Biochemist: The surface our binder covers is a patch of loops, with adjoining bits of strand and helix, on a bacterial exonuclease. The binder is a three-helix miniprotein of 66 residues.

The target sequence is MKFAVIDTETTWSDKVMSIGVVIADGETKKEKQSRYYIIDPEVRSGGMYSGAIHDAPADKTCVMSRKDAMEDIKSLLGEESVTEIFAYNANFDRNHLPELREYTWVDIMRIAAYRQYNRYIPASAEFCGTGRLKSGYGVESIMNMLTGGYRETHNAYFDALDELRIVELLGLDIQVYENGIIN

The starting binder is MIDLTLSRRERRRAADRLARIAYRRHRKKYGDEETYRQFLRLLLAALARDAGQRRSFMRAAIEAGR

Modelled complex:
Amino acid sequence: MKFAVIDTETTWSDKVMSIGVVIADGETKKEKQSRYYIIDPEVRSGGMYSGAIHDAPADKTCVMSRKDAMEDIKSLLGEESVTEIFAYNANFDRNHLPELREYTWVDIMRIAAYRQYNRYIPASAEFCGTGRLKSGYGVESIMNMLTGGYRETHNAYFDALDELRIVELLGLDIQVYENGIIN
Amino acid sequence: MIDLTLSRRERRRAADRLARIAYRRHRKKYGDEETYRQFLRLLLAALARDAGQRRSFMRAAIEAGR
Repeated sequence: MKFAVIDTETTWSDKVMSIGVVIADGETKKEKQSRYYIIDPEVRSGGMYSGAIHDAPADKTCVMSRKDAMEDIKSLLGEESVTEIFAYNANFDRNHLPELREYTWVDIMRIAAYRQYNRYIPASAEFCGTGRLKSGYGVESIMNMLTGGYRETHNAYFDALDELRIVELLGLDIQVYENGIIN
Repeated sequence: MIDLTLSRRERRRAADRLARIAYRRHRKKYGDEETYRQFLRLLLAALARDAGQRRSFMRAAIEAGR
């Protein structure tokens, strides 16, 4: 069984300007395929991290319209028999990608930032009533917790790979992520 | 593309509003990694390097106020 990890970057006007898509094996959590979409013309407007938008490998990068990108992503997900899309704070990405709303969306943060599932959270940590870390619940903080040193690039391709890396490093059976389904 | 009918004060207010909206999005996306002050420093640094980004940011700020 395979799943996807998707990450997005948005313009100053909250339009998607880039999308990273990673297809991974459900047992090993290893990358099987990946693509990166720069969305034209939205990318011309720019956003906070526009300086990083061209940092992904050229052979993974496609520049196309939103419509063409969504068709290509759906084709890729169909070819790989993917029914579940993982994202860190998945409501953000799902709400920006209405074309993909029918997929099952799984929030990695619902697992990674919660004491119920992440055994690497130090004993000194403080939690909300739900069990979520009160602070340090973002990708960069969680990756630093798991690796001891990490800095987020804010490129959707590399960020999608890093979100997959969180899933791998947590060492949980993929079925645990049913607890992260948001739809 | 710049709306010359807006005063300096109106443009400043629009920019401040968009910066706060952008911070809320950033916090949703990336969590609590930066405070608003730290975010604002990153934003201003990005805008200082690129006049095109300054124009795009201001255009977005004006559009958001319509």

How do they meet?

Structural biologist: The binder's first helix and following loop lie against a largely polar region, including the target's D7, E9, D14 and S135 to S141. Its second and third helices face the target's W12 and M48. All structures and binding changes here are computed from predicted interfaces, not measured.

Biochemist: Up, down or flat: binding after E33D/L43F?

Structural biologist: Far down, by prediction. In the parent, loop residue E33 hydrogen-bonds to the target's S141, while L43 in helix 2 rests against the target's W12 and M48. Aspartate has less reach and phenylalanine needs more room, but the model cannot place this candidate reliably, so neither explanation can be checked.

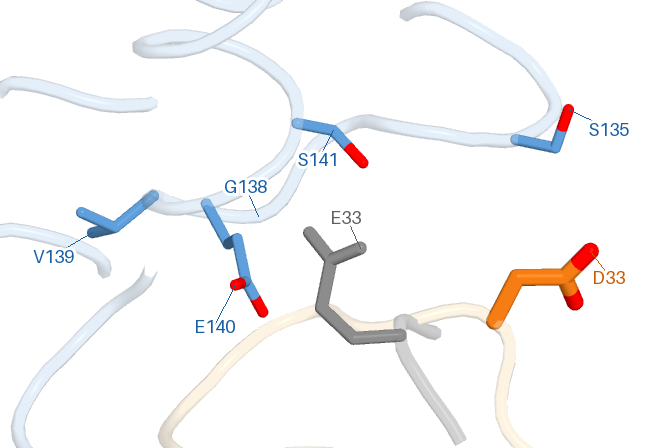
E33D laid onto the parent's pose near target G138, E140 and S141, with the old side chain gray, the new orange and target residues blue. Each close-up shows one of several predicted models, with close polar atoms joined by dashes; the text goes by what most predictions agree on, which may be fewer bonds.

Biochemist: Predict the consequence of R25A/F39I for target engagement.

Structural biologist: Probably much weaker engagement. R25, in helix 1, makes a salt bridge to the target's D14 and a hydrogen bond to its W12 backbone; alanine can supply neither. F39, in helix 2, covers the target's M48. No dependable pose emerges, and either edit could be responsible.

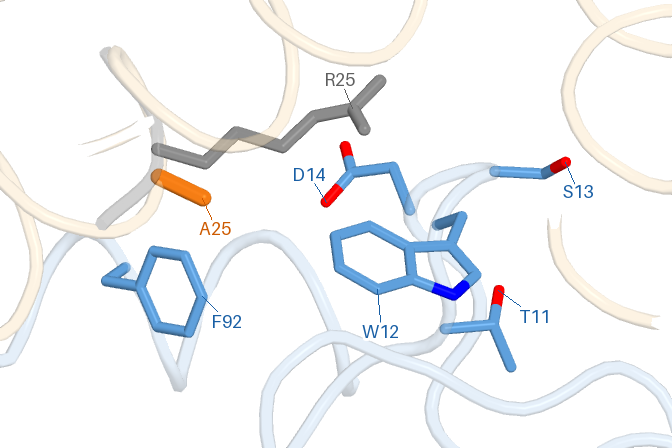
R25A beside target W12, S13 and D14.

Biochemist: Does G31Q/A60V weaken or strengthen the association?

Structural biologist: It is predicted to weaken it greatly. Loop residue G31 grazes the target's Y137 and G138, and A60 in helix 3 nestles against its W12 and S13. Both edits enlarge small residues, so crowding is plausible, though the new pose is too uncertain to tell.

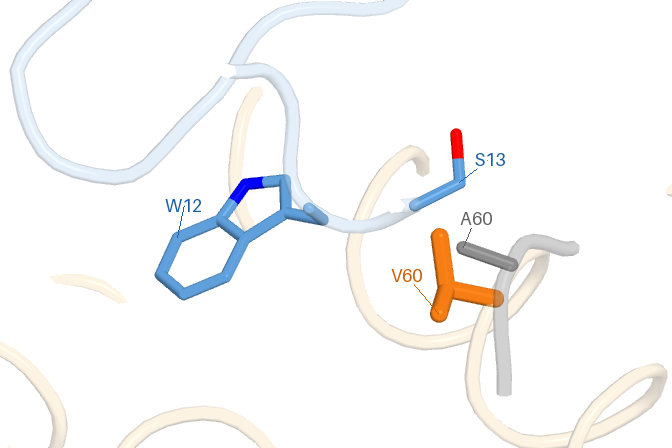
A60V next to target W12 and S13.

Biochemist: Say what A14L does to the interaction.

Structural biologist: Nothing notable; the modelled interaction holds. Neither residue at this helix 1 position keeps contact with the target. We stay with the starting design.

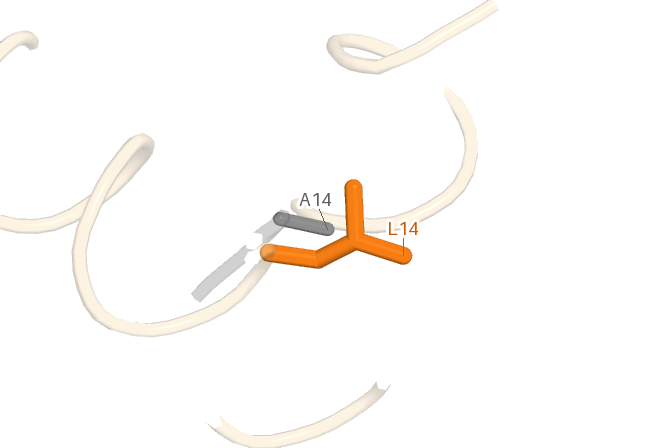
A14L, with no target residue near enough to draw.

Biochemist: Would D32Y/L43Q/A46S make the binder better?

Structural biologist: Probably not; predicted binding is worse. Loop residue D32 lies against the target's S135 and Y137 and hydrogen-bonds to its G136 backbone, whereas tyrosine only brushes Y137. Glutamine at 43 keeps the target's W12 but loses M48, which position 46 skims as either alanine or serine. The losses at 32 and 43 could both contribute.

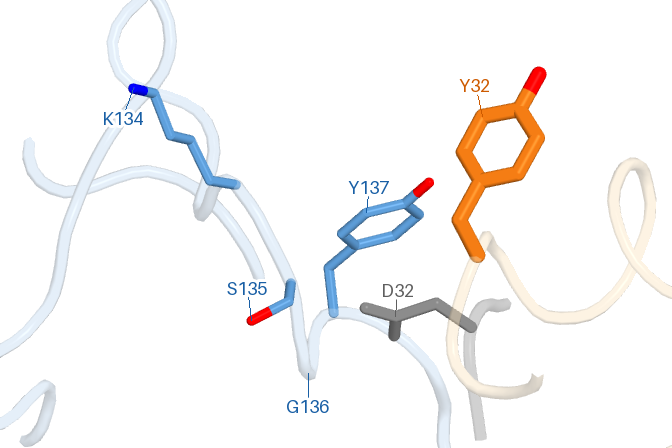
D32Y alongside target S135, G136 and Y137.

Biochemist: Does L18H leave binding intact?

Structural biologist: Yes, and the prediction improves. Leucine at this helix 1 position hardly reaches the target's W12, while histidine hydrogen-bonds to its backbone. A polar ring can satisfy a backbone group as leucine cannot, which likely explains the gain. This candidate becomes the parent.

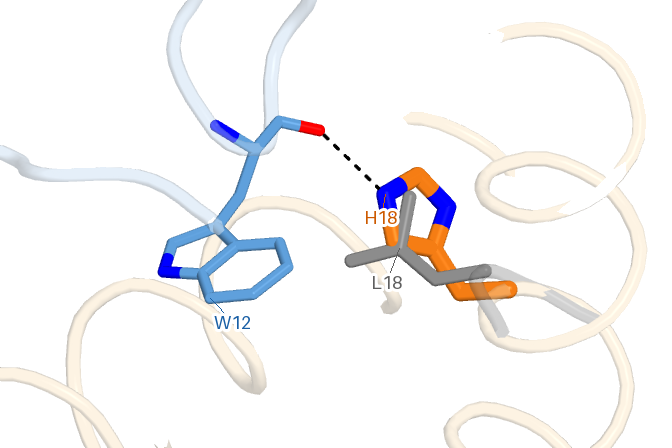
L18H beside target W12.

Biochemist: Binding after F57Y: up, down or flat?

Structural biologist: Flat, in the model. Either ring in helix 3 leans on the target's W12, and the added hydroxyl finds no target partner. The binder's D32 gains a hydrogen bond to the target's Y137 backbone without evident benefit. F57 stays.

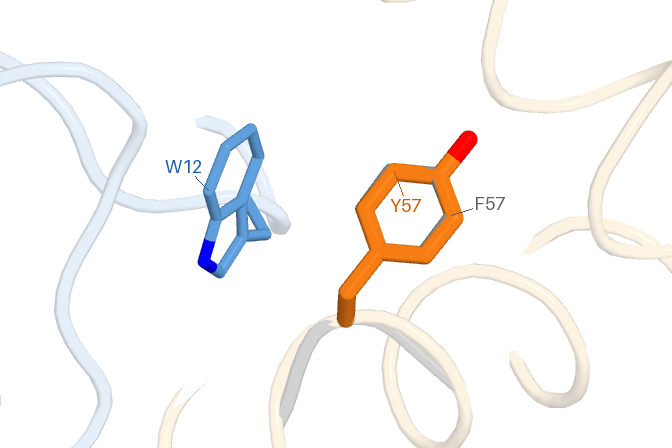
F57Y against target W12.

Biochemist: What do you predict for engagement with E33R/L43I?

Structural biologist: Probably far weaker engagement. E33 sits near the target's like-charged E140, and arginine does form a salt bridge there. But it gives up hydrogen bonds to the target's E140 and S141 backbone and S141 side chain, groups well suited to a carboxylate. Isoleucine at 43 also loses the target's M48, and the binder's H26 loses its hydrogen bond to the target's Y49. The new charge pair apparently cannot compensate.

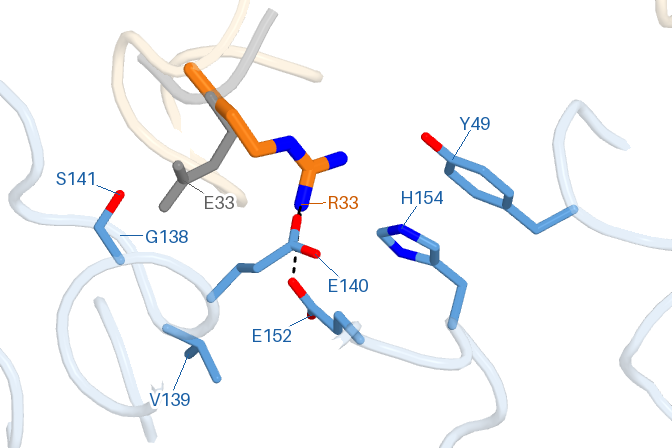
E33R among target G138, E140, S141 and E152.

Biochemist: Does R25Q/Y30R/E33Q strengthen or weaken the association?

Structural biologist: It weakens it sharply, as modelled. Q25 trades the salt bridge to the target's D14 for a hydrogen bond. Y30, in helix 1, hydrogen-bonds to the target's E9 and H154 and lies against its Y49; arginine keeps H154 and pairs with E140 and E152, but abandons E9 and Y49. Q33 still bonds to the target's S141 but loses the backbone bonds. The binder's H26 also lets go of Y49, so the blame cannot be pinned on one edit.

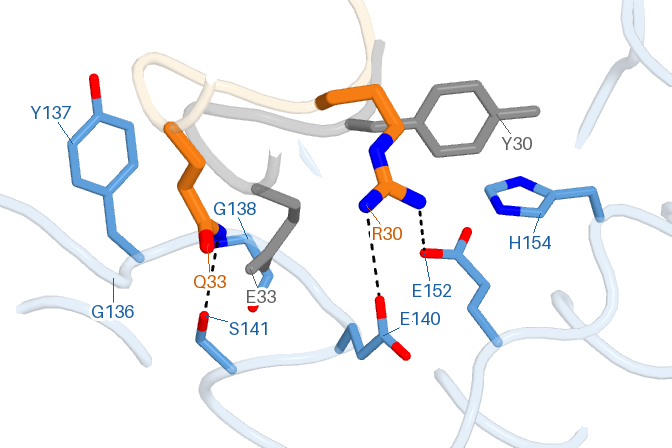
Y30R and E33Q near target E140, S141, E152 and H154.

Biochemist: What does A60R do to the interaction?

Structural biologist: It loosens the predicted interaction greatly. Arginine hydrogen-bonds to the target's S13 but loses alanine's contact with W12, and the binder's distant E33 slips off the target's S141. I infer that a large residue here disturbs the whole fit, which would also agree with the candidate carrying A60V.

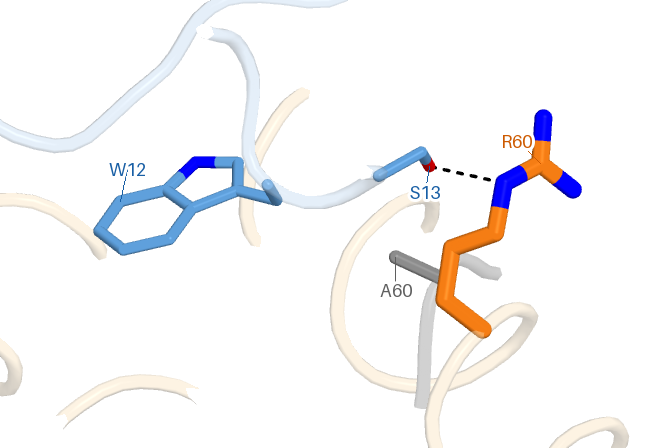
A60R beside target W12 and S13.

Biochemist: Would D16R/A22L/K28A improve the binder?

Structural biologist: Probably, yes; computed binding improves. All three lie in helix 1. Leucine at 22 reaches the target's W12, which alanine did not steadily touch. Position 28 bonds to the target's N89 through its own backbone, so alanine preserves that, and 16 stays out of contact. The binder's R25 also picks up the target's T11 backbone and F92. Extra nonpolar contact with W12 is an attractive explanation, but no edit is isolated. All three enter the parent.

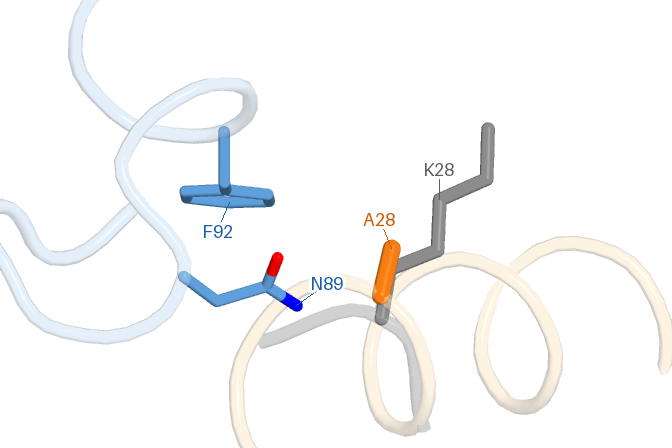
K28A near target N89 and F92.

Biochemist: Does binding survive R25V/K29R intact?

Structural biologist: No, the edits are expected to impair it. Valine still touches the target's D14 and F92 but loses the salt bridge and the T11 backbone bond. In helix 1, arginine at 29 keeps lysine's salt bridge to the target's D7 and adds its E9, while the binder's H26 and R27 lose hydrogen bonds to the target's Y49 and Y137. Every candidate replacing R25 so far has fared worse, though always with other edits.

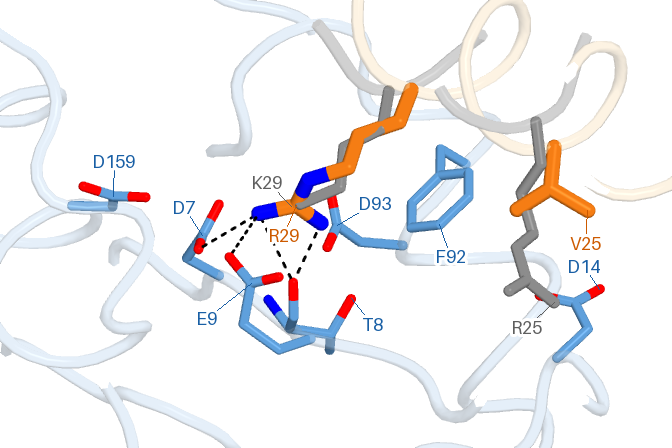
K29R and R25V near target D7, E9, D14 and F92.

Biochemist: Up, down or flat for Q53L?

Structural biologist: Predicted flat. In helix 3, glutamine hydrogen-bonds to the target's W12 and G47 backbone. Leucine gives those up, keeps contact with W12 and G46, and reaches the target's S50, while the binder's S56 takes up hydrogen bonding to W12. It looks like an even trade, and the parent stands.

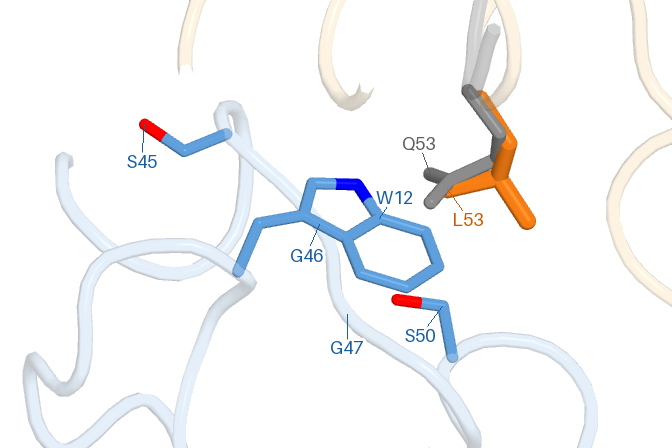
Q53L among target W12, G46, G47 and S50.

Biochemist: Predict how A46V/Q53L affects engagement.

Structural biologist: Probably stronger engagement. L53 behaves as before. In helix 2, valine at 46 lightly touches the target's W12 as well as M48. Since Q53L alone was neutral on the same parent, the gain points to A46V, alone or in partnership with it. The contacts explain little: valine's are faint, and the binder's R25 and L42 lose some. Both edits are carried forward.

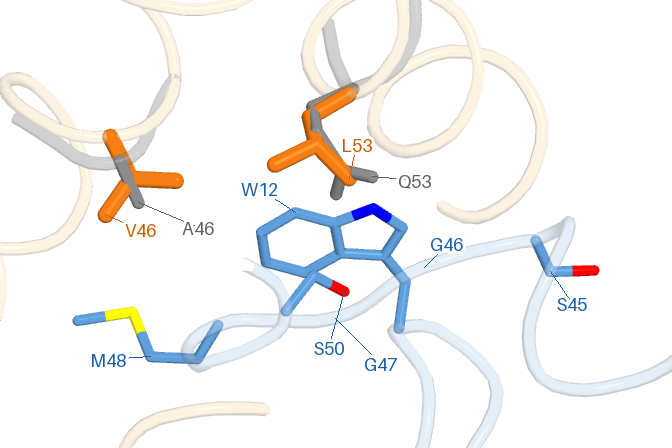
Q53L and A46V around target W12, G46, M48 and S50.

Biochemist: Does I2L weaken or strengthen the association?

Structural biologist: Neither, by prediction. This position near the binder's N terminus has no lasting target contact with either side chain, so I2 stays.

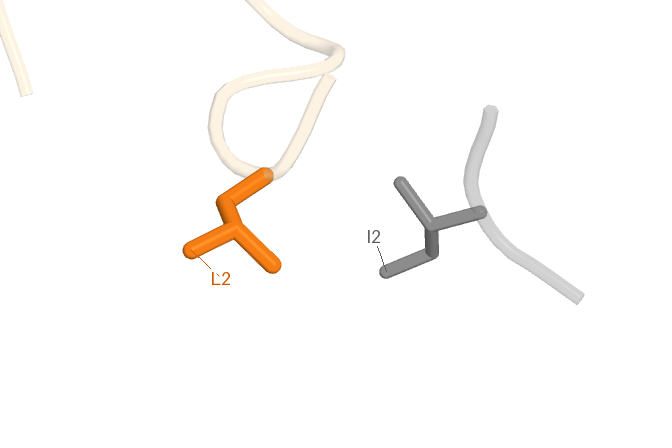
I2L, with the old binder laid onto the new pose and no target residue close enough to draw.

Biochemist: Say what A14L/A51P does to the interaction.

Structural biologist: Nothing notable is predicted. Position 14 again makes no steady contact, nor does 51 in helix 3. Proline can disrupt a helix, but seems tolerated here. Neither edit is kept.

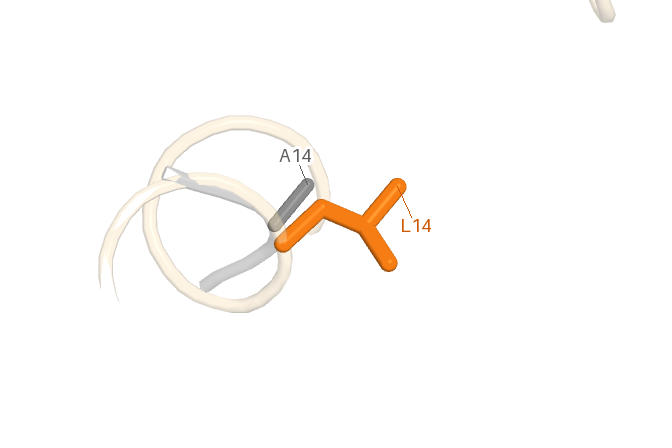
A14L, with no target residue within drawing range.

Biochemist: Would K29H/L47I give a better binder?

Structural biologist: Probably not; predicted binding looks unchanged. Histidine replaces the salt bridge to the target's D7 with a hydrogen bond and keeps its T8 backbone and F92. Isoleucine in helix 2 meets the target's W12 as leucine did. The binder's E33 loses hydrogen bonds to the target's G138 and S141 without apparent cost, so those are not indispensable. The parent is retained.

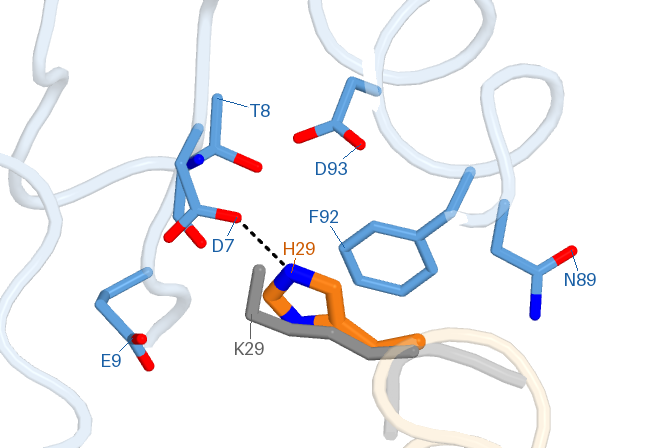
K29H near target D7, T8 and F92.

Biochemist: Does D32L leave binding intact?

Structural biologist: No, it impairs modelled binding. Leucine loses aspartate's hold on the target's S135, G136 and Y137, and neighbouring E33 sheds contacts with the target's G138 and E140. A short polar residue seems to seat this loop against exposed backbone, which also fits the candidate carrying D32Y. D32 stays.

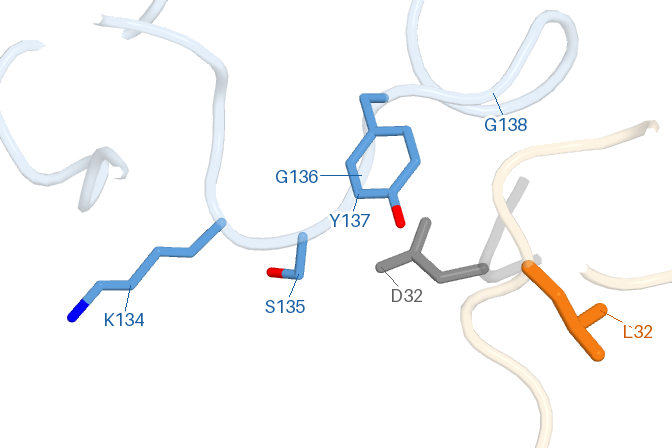
D32L beside target S135, G136 and Y137.

Biochemist: Which design comes out best overall?

Structural biologist: The one carrying D16R/L18H/A22L/K28A/A46V/Q53L. It has a confidently modelled interface and is predicted to bind far better than the start.

Its sequence is MIDLTLSRRERRRAARRHARILYRRHRAKYGDEETYRQFLRLLLAVLARDAGLRRSFMRAAIEAGR

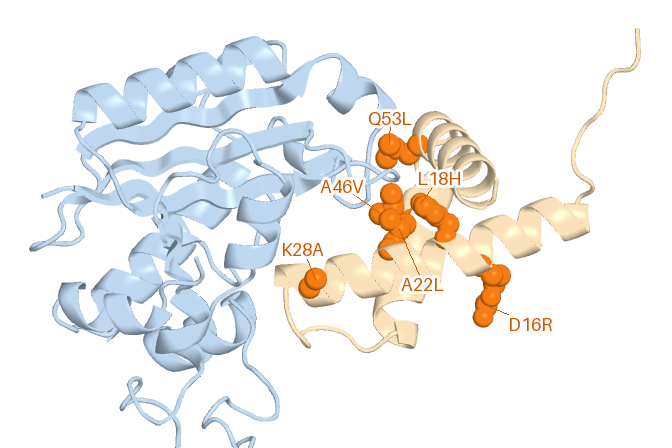
The whole final complex, with the target pale blue, the binder pale orange and side chains that differ from the start as orange spheres.

Biochemist: So what does this target want from a binder?

Structural biologist: The predictions favor surrounding the target's W12 with nonpolar side chains, at binder positions 22, 43, 47, 53 and 57, with valine at 46 and histidine at 18 to bond to the W12 backbone. F39 and L43 cover the target's M48, and position 60 appears to need to stay small.

On the polar side, they favor R25 against the target's D14, lysine or histidine at 29 against D7, H26 and Y30 against Y49, and D32 and E33 along the target's S135 to S141 stretch. The case for R25, Y30, E33, F39 and L43 is less certain, because they were only changed in combination. Positions 2, 14 and 51 offered no predicted gain.

Avoid bulk at 60 and large nonpolar residues at 32, and be wary of adding arginine just because the target is acidic: candidates that gained salt bridges while giving up existing hydrogen bonds and close contacts were all predicted to bind worse.